Researcher: The target is putative thioredoxin 2 from Streptomyces coelicolor: MTSTVELTKENFDQTVTDNEFVLIDFWAEWCGPCKQFGPVYEKAAEANPDLVFGKVDTEAQPELAQAFGISSIPTLMIVREQVAVFAQPGALPEAALTDVIGQARKLDMDEVRKAVAEQQAQAGQNGQEGQEGQ

The starting binder is a nanobody: QVQLVETGGGSVQAGDSLTLSCAASERIDSFLPMGWYRQVPGKEREPVAALIVKIVFANYADSVEGRFTISRDNAKNTMYLRMSSLKPEDTAVYYCAAGRPGSDSGGYDYWGQGTQVTVSS

The predicted pose of the binder on its target:
């Protein structure tokens, strides 16, 4: 019985659309530090039933891991309101994971969304200006 | 059935900037990843930059981080690669790619035809 959910290329989109706070543990069975981090992650999931704790098995989901640019495992990512707000390699001890979750809960998502909107407006403006081929 | 068409390639001098565009024949919000790859003759295609369409997230190869920016405009069904501070080592054919959720291919399902970028020293 686990409080975590398997994330795959098939269910990733629906998971982040349906849930406004998703954690992701990128792991593999051959990875010793991942197996040490796993119990810490599961305990955090039990302590935070309002959050979604996803796991991506990088051996079973290589294309999803590739899309995220995962180059070392374990890697912890946090997606809040469809924005990746944390991504860091390394197994975290329990206190550090608790702190990261707490900091992520305190984020001012209005400021985060404002920054995203400014970046997207700049990207659209750049595309409208065309190409410089010199 | 999905078509991806790159434009914006060309010949430039070291230090110059270029922006590549990748126009999709379908809405890009139906894809899971989209990205840019490049290939030098005689070598394997290598990733340059990628994004996850459903969230705000992008990643870059170490060799281009800080110089290249991937972005998209969903209304125009277009992905972009803004390349600045170009180096001769960036000379390659650049490909855009996209994949769907649930694909059996193990990677990107759709690829463009490529656009040449040549950077002179």
């Amino acid at each position: 019985m686990t409080s975590t959910v398997e994330l795959t290329k098939e269910n990733f989109d629906q998971t982040v659309t349906d849930n406004e706070f998703v954690l992701i543990d990128f792991w593999a069975e051959w990875c010793g530090p991942c197996k040490q981090f796993g119990p810490v992650y599961e305990k955090a999931a039990e302590a935070n039933p309002d959050l979604v704790f996803g796991k991506v098995d990088t051996e079973a989901q290589p294309e999803l891991a590739q899309a995220f640019g995962i180059s070392s495992i374990p890697t912890l990512m946090i997606v809040r309101e469809q924005v990746a707000v944390f991504a860091q390699p390394g197994a975290l001890p329990e206190a550090a994971l608790t702190d990261v979750i707490g900091q992520a809960r305190k984020l001012d998502m209005d400021e985060v969304r404002k920054a995203v909107a400014e970046q997207q407006a700049q990207a659209g403006q750049n595309g409208q200006e065309g190409q410089e081929g010199q | 059935q999905v078509q991806l068409v790159e434009t914006g390639g060309g010949s430039v001098q070291a230090g110059d900037s270029l922006t590549l565009s990748c126009a999709a024949s379908e809405r890009i919000d139906s894809f899971l990843p989209m990205g840019w790859y490049r290939q030098v003759p005689g070598k394997e295609r290598e990733p340059v930059a990628a994004l996850i369409v459903k969230i705000v997230f992008a990643n870059y190869a170490d060799s281009v981080e800080g110089r290249f920016t991937i972005s998209r405009d969903n209304a125009k069904n277009t992905m972009y690669l803004r390349m600045s501070s170009l180096k001769p080592e960036d000379t390659a054919v650049y490909y855009c790619a996209a994949g769907r959720p649930g694909s059996d291919s193990g990677g990107y399902d759709y690829w463009g035809q490529g656009t040449q970028v040549t950077v002179s020293s």

How does it sit on the target?

Modeller: Mainly through CDR2. Numbering sequentially along each chain, with no antibody scheme, the binder's Ile52, Ile55 and Phe57 cover a hydrophobic patch that includes target Phe12, Val16, Ala67, Phe68, Met77 and Val79. Binder Val56 pairs its backbone with those of target Gln82 and Ala84, and Asn59 hydrogen-bonds to the backbone of target Ala67. In CDR1, Leu32 rests on target Lys9 and Phe12, and Pro33 on target Ala67. Framework Tyr37 hydrogen-bonds to target Gln66, and the backbone of CDR3 Ser103 to target Lys9.

All structures and outcomes here are computed predictions, so real binding may differ.

Researcher: What's the effect of changing the binder by Phe57Tyr?

Modeller: Positive, as predicted. This CDR2 ring still lies against target Phe68, Met77 and Ala84, while its new hydroxyl hydrogen-bonds to the Phe68 backbone. Adding a polar anchor without giving up aromatic packing probably explains the gain, though the pose also shifts. This variant becomes the template, the best design so far, on which the next change is made.

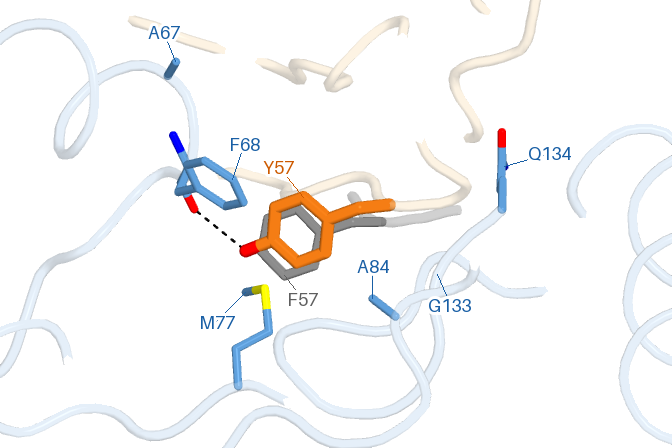
Phe57Tyr, with the old side chain gray, the new one orange, and target residues including Phe68, Met77 and Ala84 blue. Each close-up shows one of several predicted models, with close polar atoms joined by dashes; the description keeps to bonds found in a majority of the models.

Researcher: Briefly, what is the expected effect of Tyr57Asp?

Modeller: It is expected to diminish binding sharply. No reliable pose emerges, so the new contacts are unknown. Aspartate removes the ring that covers target Phe68, Met77 and Ala84, and its charge would presumably be costly to bury there. Tyr57 stays.

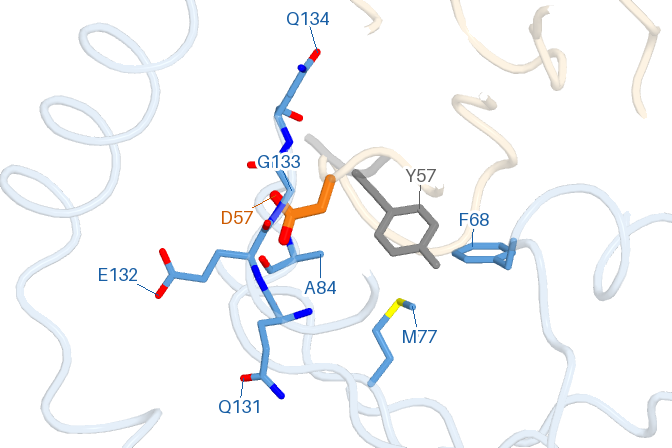
Tyr57Asp laid onto the template's pose, near target Phe68, Met77 and Ala84.

Researcher: How does Gly107Val stack up against the template?

Modeller: Ahead of it in predicted binding. Glycine at this CDR3 position only grazes target Glu63, whereas valine settles against Glu63, Gln66 and Ala67, and the pose shifts. Its compact, branched side chain seems to fill space along that target helix. Val107 is carried forward.

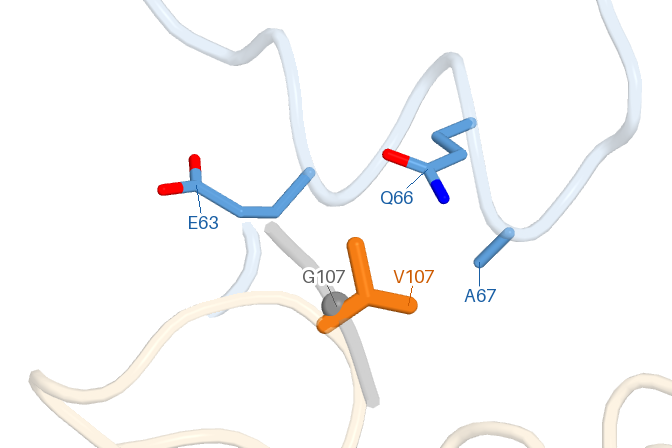
Gly107Val beside target Glu63, Gln66 and Ala67.

Researcher: Estimate whether Phe31Trp improves, impairs or maintains binding.

Modeller: It is predicted to impair binding severely, leaving no dependable pose. Phe31, in CDR1, only brushes target Asp13, so its contacts don't explain the loss. The larger ring might disturb the loop's shape. The template keeps phenylalanine.

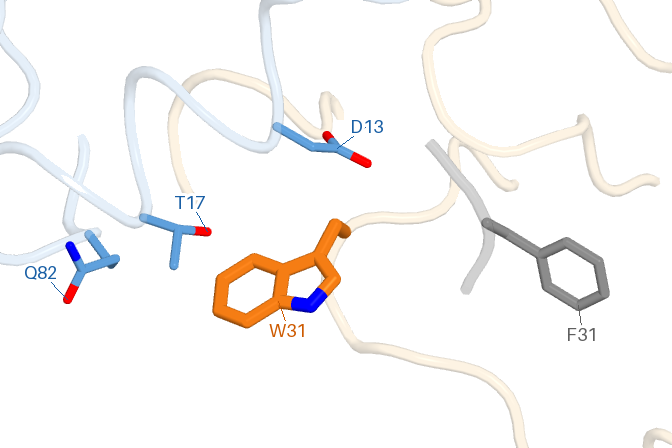
Phe31Trp laid onto the template's pose, with target Asp13, Thr17 and Gln82.

Researcher: What does Leu32Phe/Pro33Val/Arg100Gly do for binding?

Modeller: Positive, in the prediction. In the template, Leu32 touches target Lys9 and Leu64. Phenylalanine instead meets Phe12, Leu64 and Ala67, a nonpolar group well suited to an aromatic ring. Val33 keeps proline's contact with target Ala67. In CDR3, Arg100 has no stable partner, and glycine just skims target Lys9.

Elsewhere, binder Ile55 gains contact with target Phe68 and the Gly106 backbone bonds to target Lys9, while Ile52 loses target Phe12. The new ring is a plausible contributor, but this round cannot separate the changes. All three enter the template.

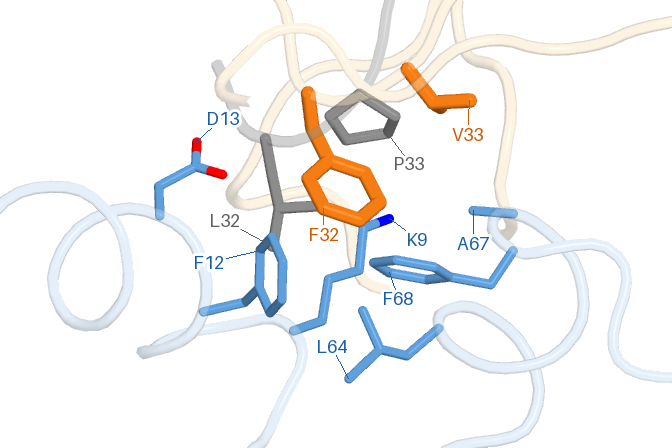
Leu32Phe and Pro33Val, with target residues including Lys9, Phe12, Leu64 and Ala67.

Researcher: What should I expect from Val107His?

Modeller: Weaker predicted binding. Valine's fit against target Glu63, Gln66 and Ala67 shrinks to a glancing touch on Glu63, and binder Gly106 loses its bond to target Lys9. A flat, polar ring apparently fits this helix less well. Val107 stays.

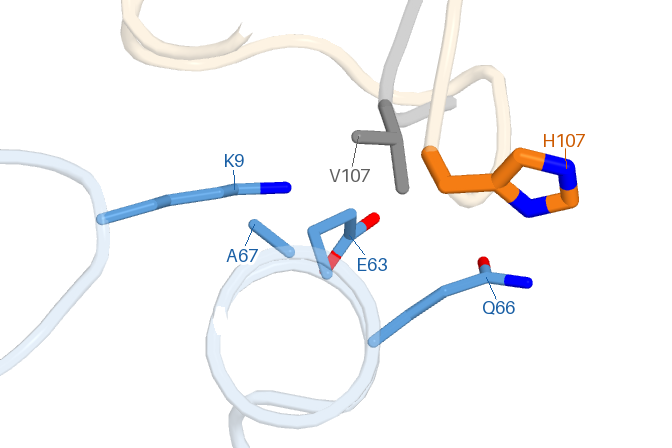
Val107His with target Lys9, Glu63, Gln66 and Ala67.

Researcher: How does Pro101Trp compare with the template?

Modeller: Roughly level in modelled binding. This CDR3 proline scarcely reaches target Lys9 and Asp13. Tryptophan lies against target Lys9, Glu63 and Leu64 and hydrogen-bonds to the Lys9 backbone, while binder Gly106 loses its bond to that lysine. The added contacts bring no net benefit, so Pro101 remains.

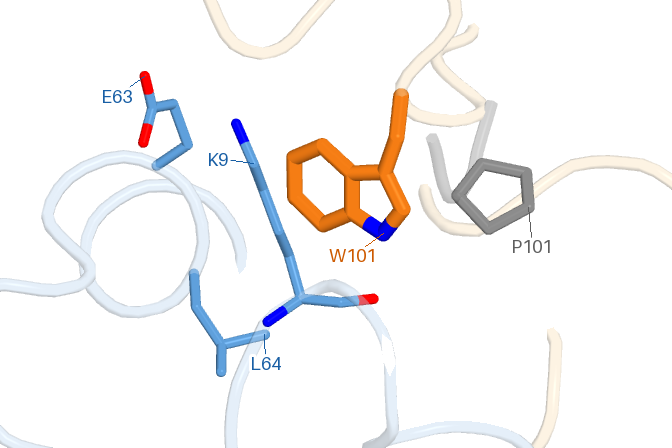
Pro101Trp, with the old binder laid onto the new pose, near target Lys9, Glu63 and Leu64.

Researcher: Would Gly100Tyr improve, impair or maintain binding?

Modeller: It likely maintains it, by the prediction. Glycine's faint contact with target Lys9 goes, and tyrosine finds no lasting partner. A large ring seems to offer little where it doesn't engage the target. Gly100 is retained.

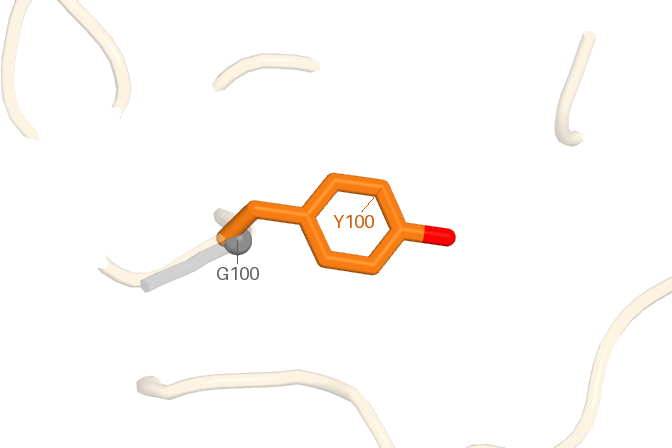
Gly100Tyr, with no target residue close enough to draw.

Researcher: What's the effect of Ala50Pro?

Modeller: Negative, and predicted to be strongly so. Ala50, in CDR2, hardly touches target Ala67, yet with proline the binder cannot be placed confidently. Proline restricts the backbone and removes an amide hydrogen, so it may distort the support for the binding loop. Alanine stays.

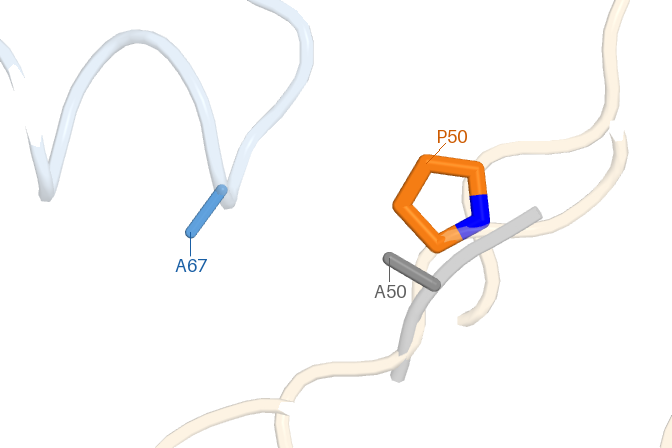
Ala50Pro beside target Ala67.

Researcher: What is the expected effect of Phe32His/Asn59Arg/Pro101Gly?

Modeller: It is expected to diminish binding greatly. His32 hydrogen-bonds to target Asp13 but gives up the packing on Phe12, Leu64 and Ala67. Arg59 stays against target Phe68 and Gly69, while its bonds to the target backbone move from Ala67 and Phe68 to Gln66 and Ala67. Gly101 loses proline's light contacts, and the bond from binder Gly106 to target Lys9 disappears. Uncovering the hydrophobic patch may be costly, but no single change can be blamed. None is kept.

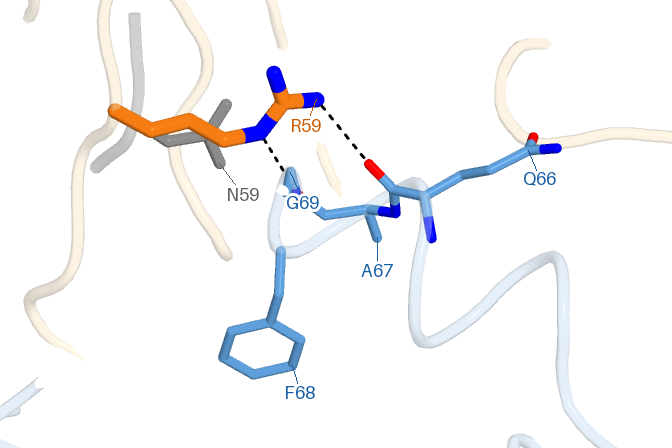
Asn59Arg with target Gln66, Ala67, Phe68 and Gly69.

Researcher: Where does Phe32Ser/Ile55Tyr/Val107Met stand against the template?

Modeller: Far behind in predicted binding, with no trustworthy pose. Serine removes the ring at 32, tyrosine adds bulk where Ile55 fits among target Val16, Phe68, Val79 and Gln82, and methionine replaces compact Val107 with a long, flexible chain. Any of these could spoil the fit. The template stands.

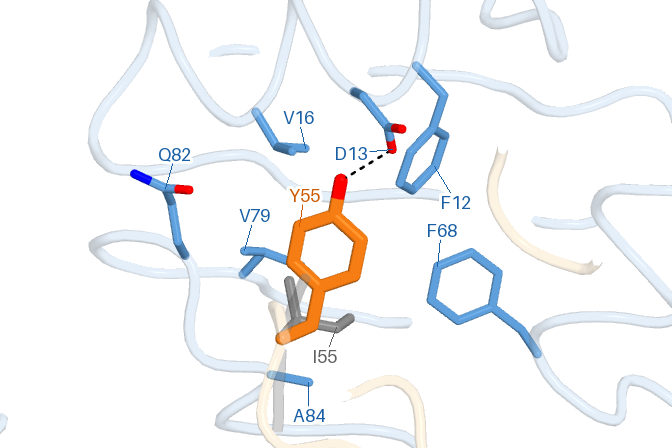
Ile55Tyr among target residues including Val16, Phe68, Val79 and Gln82.

Researcher: Does Val107Tyr look likely to improve, impair or maintain binding?

Modeller: To impair it, as modelled. Tyrosine still lies against target Glu63 and Gln66 but misses Ala67. Glycine and histidine miss it too, which suggests that reaching this small nonpolar residue is part of valine's advantage. Valine remains.

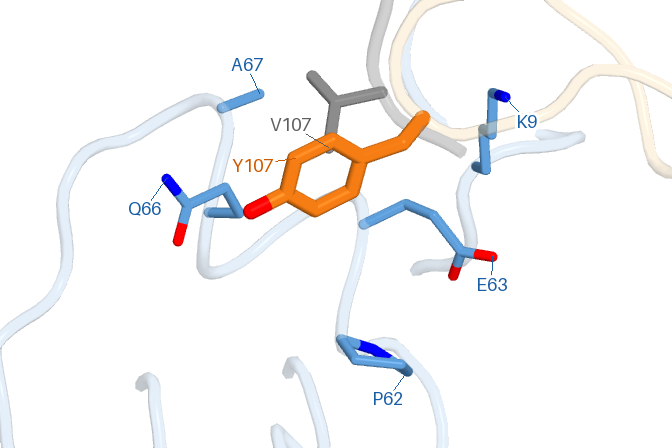
Val107Tyr with target residues including Glu63, Gln66 and Ala67.

Researcher: And the effect of Phe31His?

Modeller: Negative, by a large predicted margin. Histidine loses the slight touch on target Asp13, and the interface rearranges. Binder Phe32 loses target Ala67, and Val56 loses its backbone bond to target Gln82 and its contact with Val83. In exchange, binder Lys54 hydrogen-bonds to target Thr17, Ile55 pairs backbones with target Ala84, and Tyr57 reaches target Ala87. Since tryptophan also fares badly, Phe31 may help position the neighboring loops. It stays.

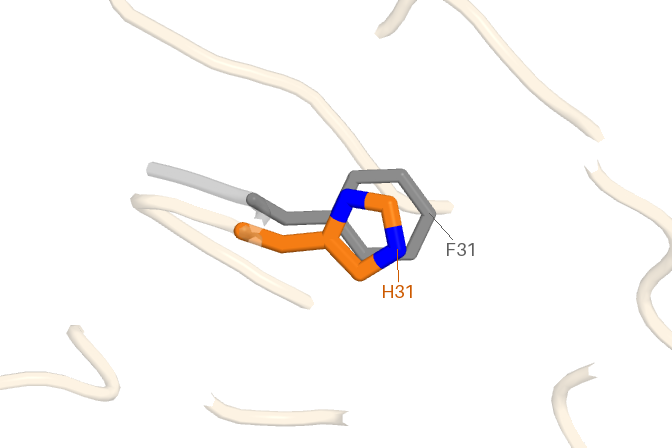
Phe31His, with no target residue near enough to show.

Researcher: In short, what is expected of Val33Leu/Gly106Asn/Val107Asn?

Modeller: Much weaker binding is expected. Leu33 still touches target Ala67, but neither asparagine holds on to the target, so the bond from 106 to Lys9 and the helix packing at 107 both vanish. The pose shifts, binder Asp104 moves against target Glu63 and Gln66, and Asn59 loses its bond to the backbone of target Phe68. Losing valine may contribute, as in earlier rounds, though its share is uncertain. The template is unchanged.

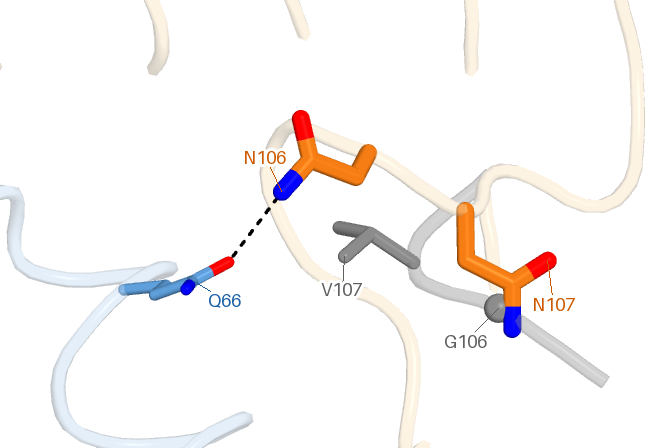
Val107Asn and Gly106Asn near target Gln66, with the old binder laid onto the new pose.

Researcher: How does Gly106Pro measure up against the template?

Modeller: About even in predicted binding. The backbone bond to target Lys9 is lost and proline makes no stable contact in its place, so that bond appears dispensable. With nothing gained, Gly106 stays.

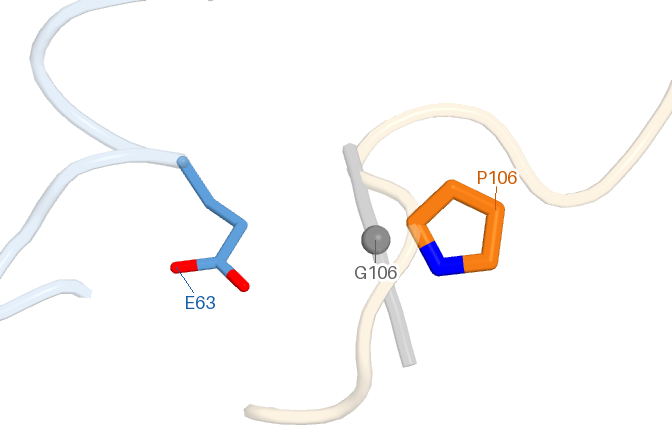
Gly106Pro near target Glu63.

Researcher: Estimate the effect of Ile55Trp/Pro101Tyr/Val107Ser.

Modeller: It is predicted to impair binding heavily, and no convincing pose forms. Tryptophan may crowd isoleucine's site around target Val16, Phe68 and Val79, while serine offers the target helix less nonpolar surface than valine. Position 101 has only marginal contacts and tolerates tryptophan, making tyrosine a less obvious suspect, but the effects aren't isolated. None is adopted.

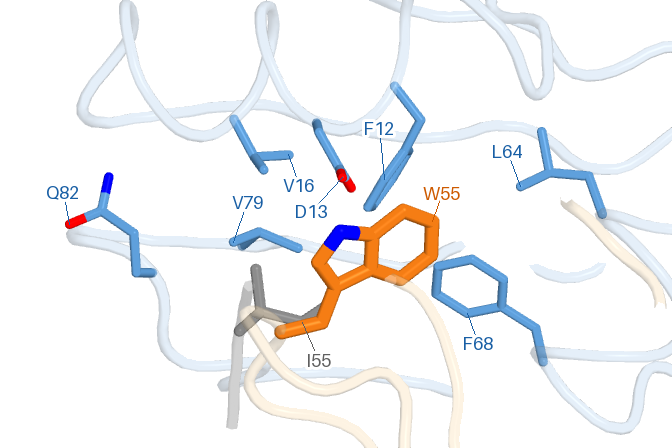
Ile55Trp laid onto the template's pose, among target residues including Phe12, Val16, Phe68 and Val79.

Researcher: Which design is best overall?

Modeller: The one carrying Leu32Phe/Pro33Val/Phe57Tyr/Arg100Gly/Gly107Val, which has a confidently modelled interface and far better predicted binding than the start: QVQLVETGGGSVQAGDSLTLSCAASERIDSFFVMGWYRQVPGKEREPVAALIVKIVYANYADSVEGRFTISRDNAKNTMYLRMSSLKPEDTAVYYCAAGGPGSDSGVYDYWGQGTQVTVSS

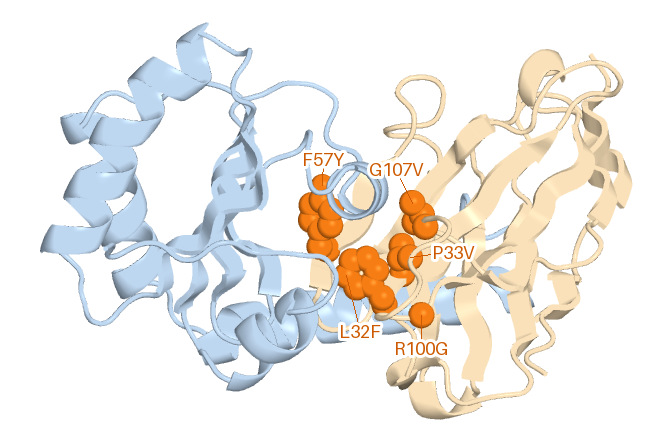
The whole final complex, with the target pale blue, the binder pale orange and side chains that differ from the start as orange spheres.

Researcher: What does this target want from a binder?

Modeller: The predictions favor close nonpolar packing around target Phe12, Leu64, Ala67 and Phe68, edged with hydrogen bonds to the target backbone. In CDR2, that means aliphatic side chains at 52 and 55, backbone pairing at 56, a hydrogen-bonding asparagine at 59, and tyrosine at 57 for both ring and hydroxyl. Binder position 107 does best with compact valine against the helix. Phenylalanine looks suitable at 32, although that evidence comes only from combined changes.

They disfavor aspartate at 57, large rings at 107, and combinations that put bulky aromatics at 55 or polar residues at 32. Adding rings at 100 or 101, or proline at 106, gains nothing. They also favor keeping binder Phe31 and Ala50, which hardly meet the target but may hold the interface in shape.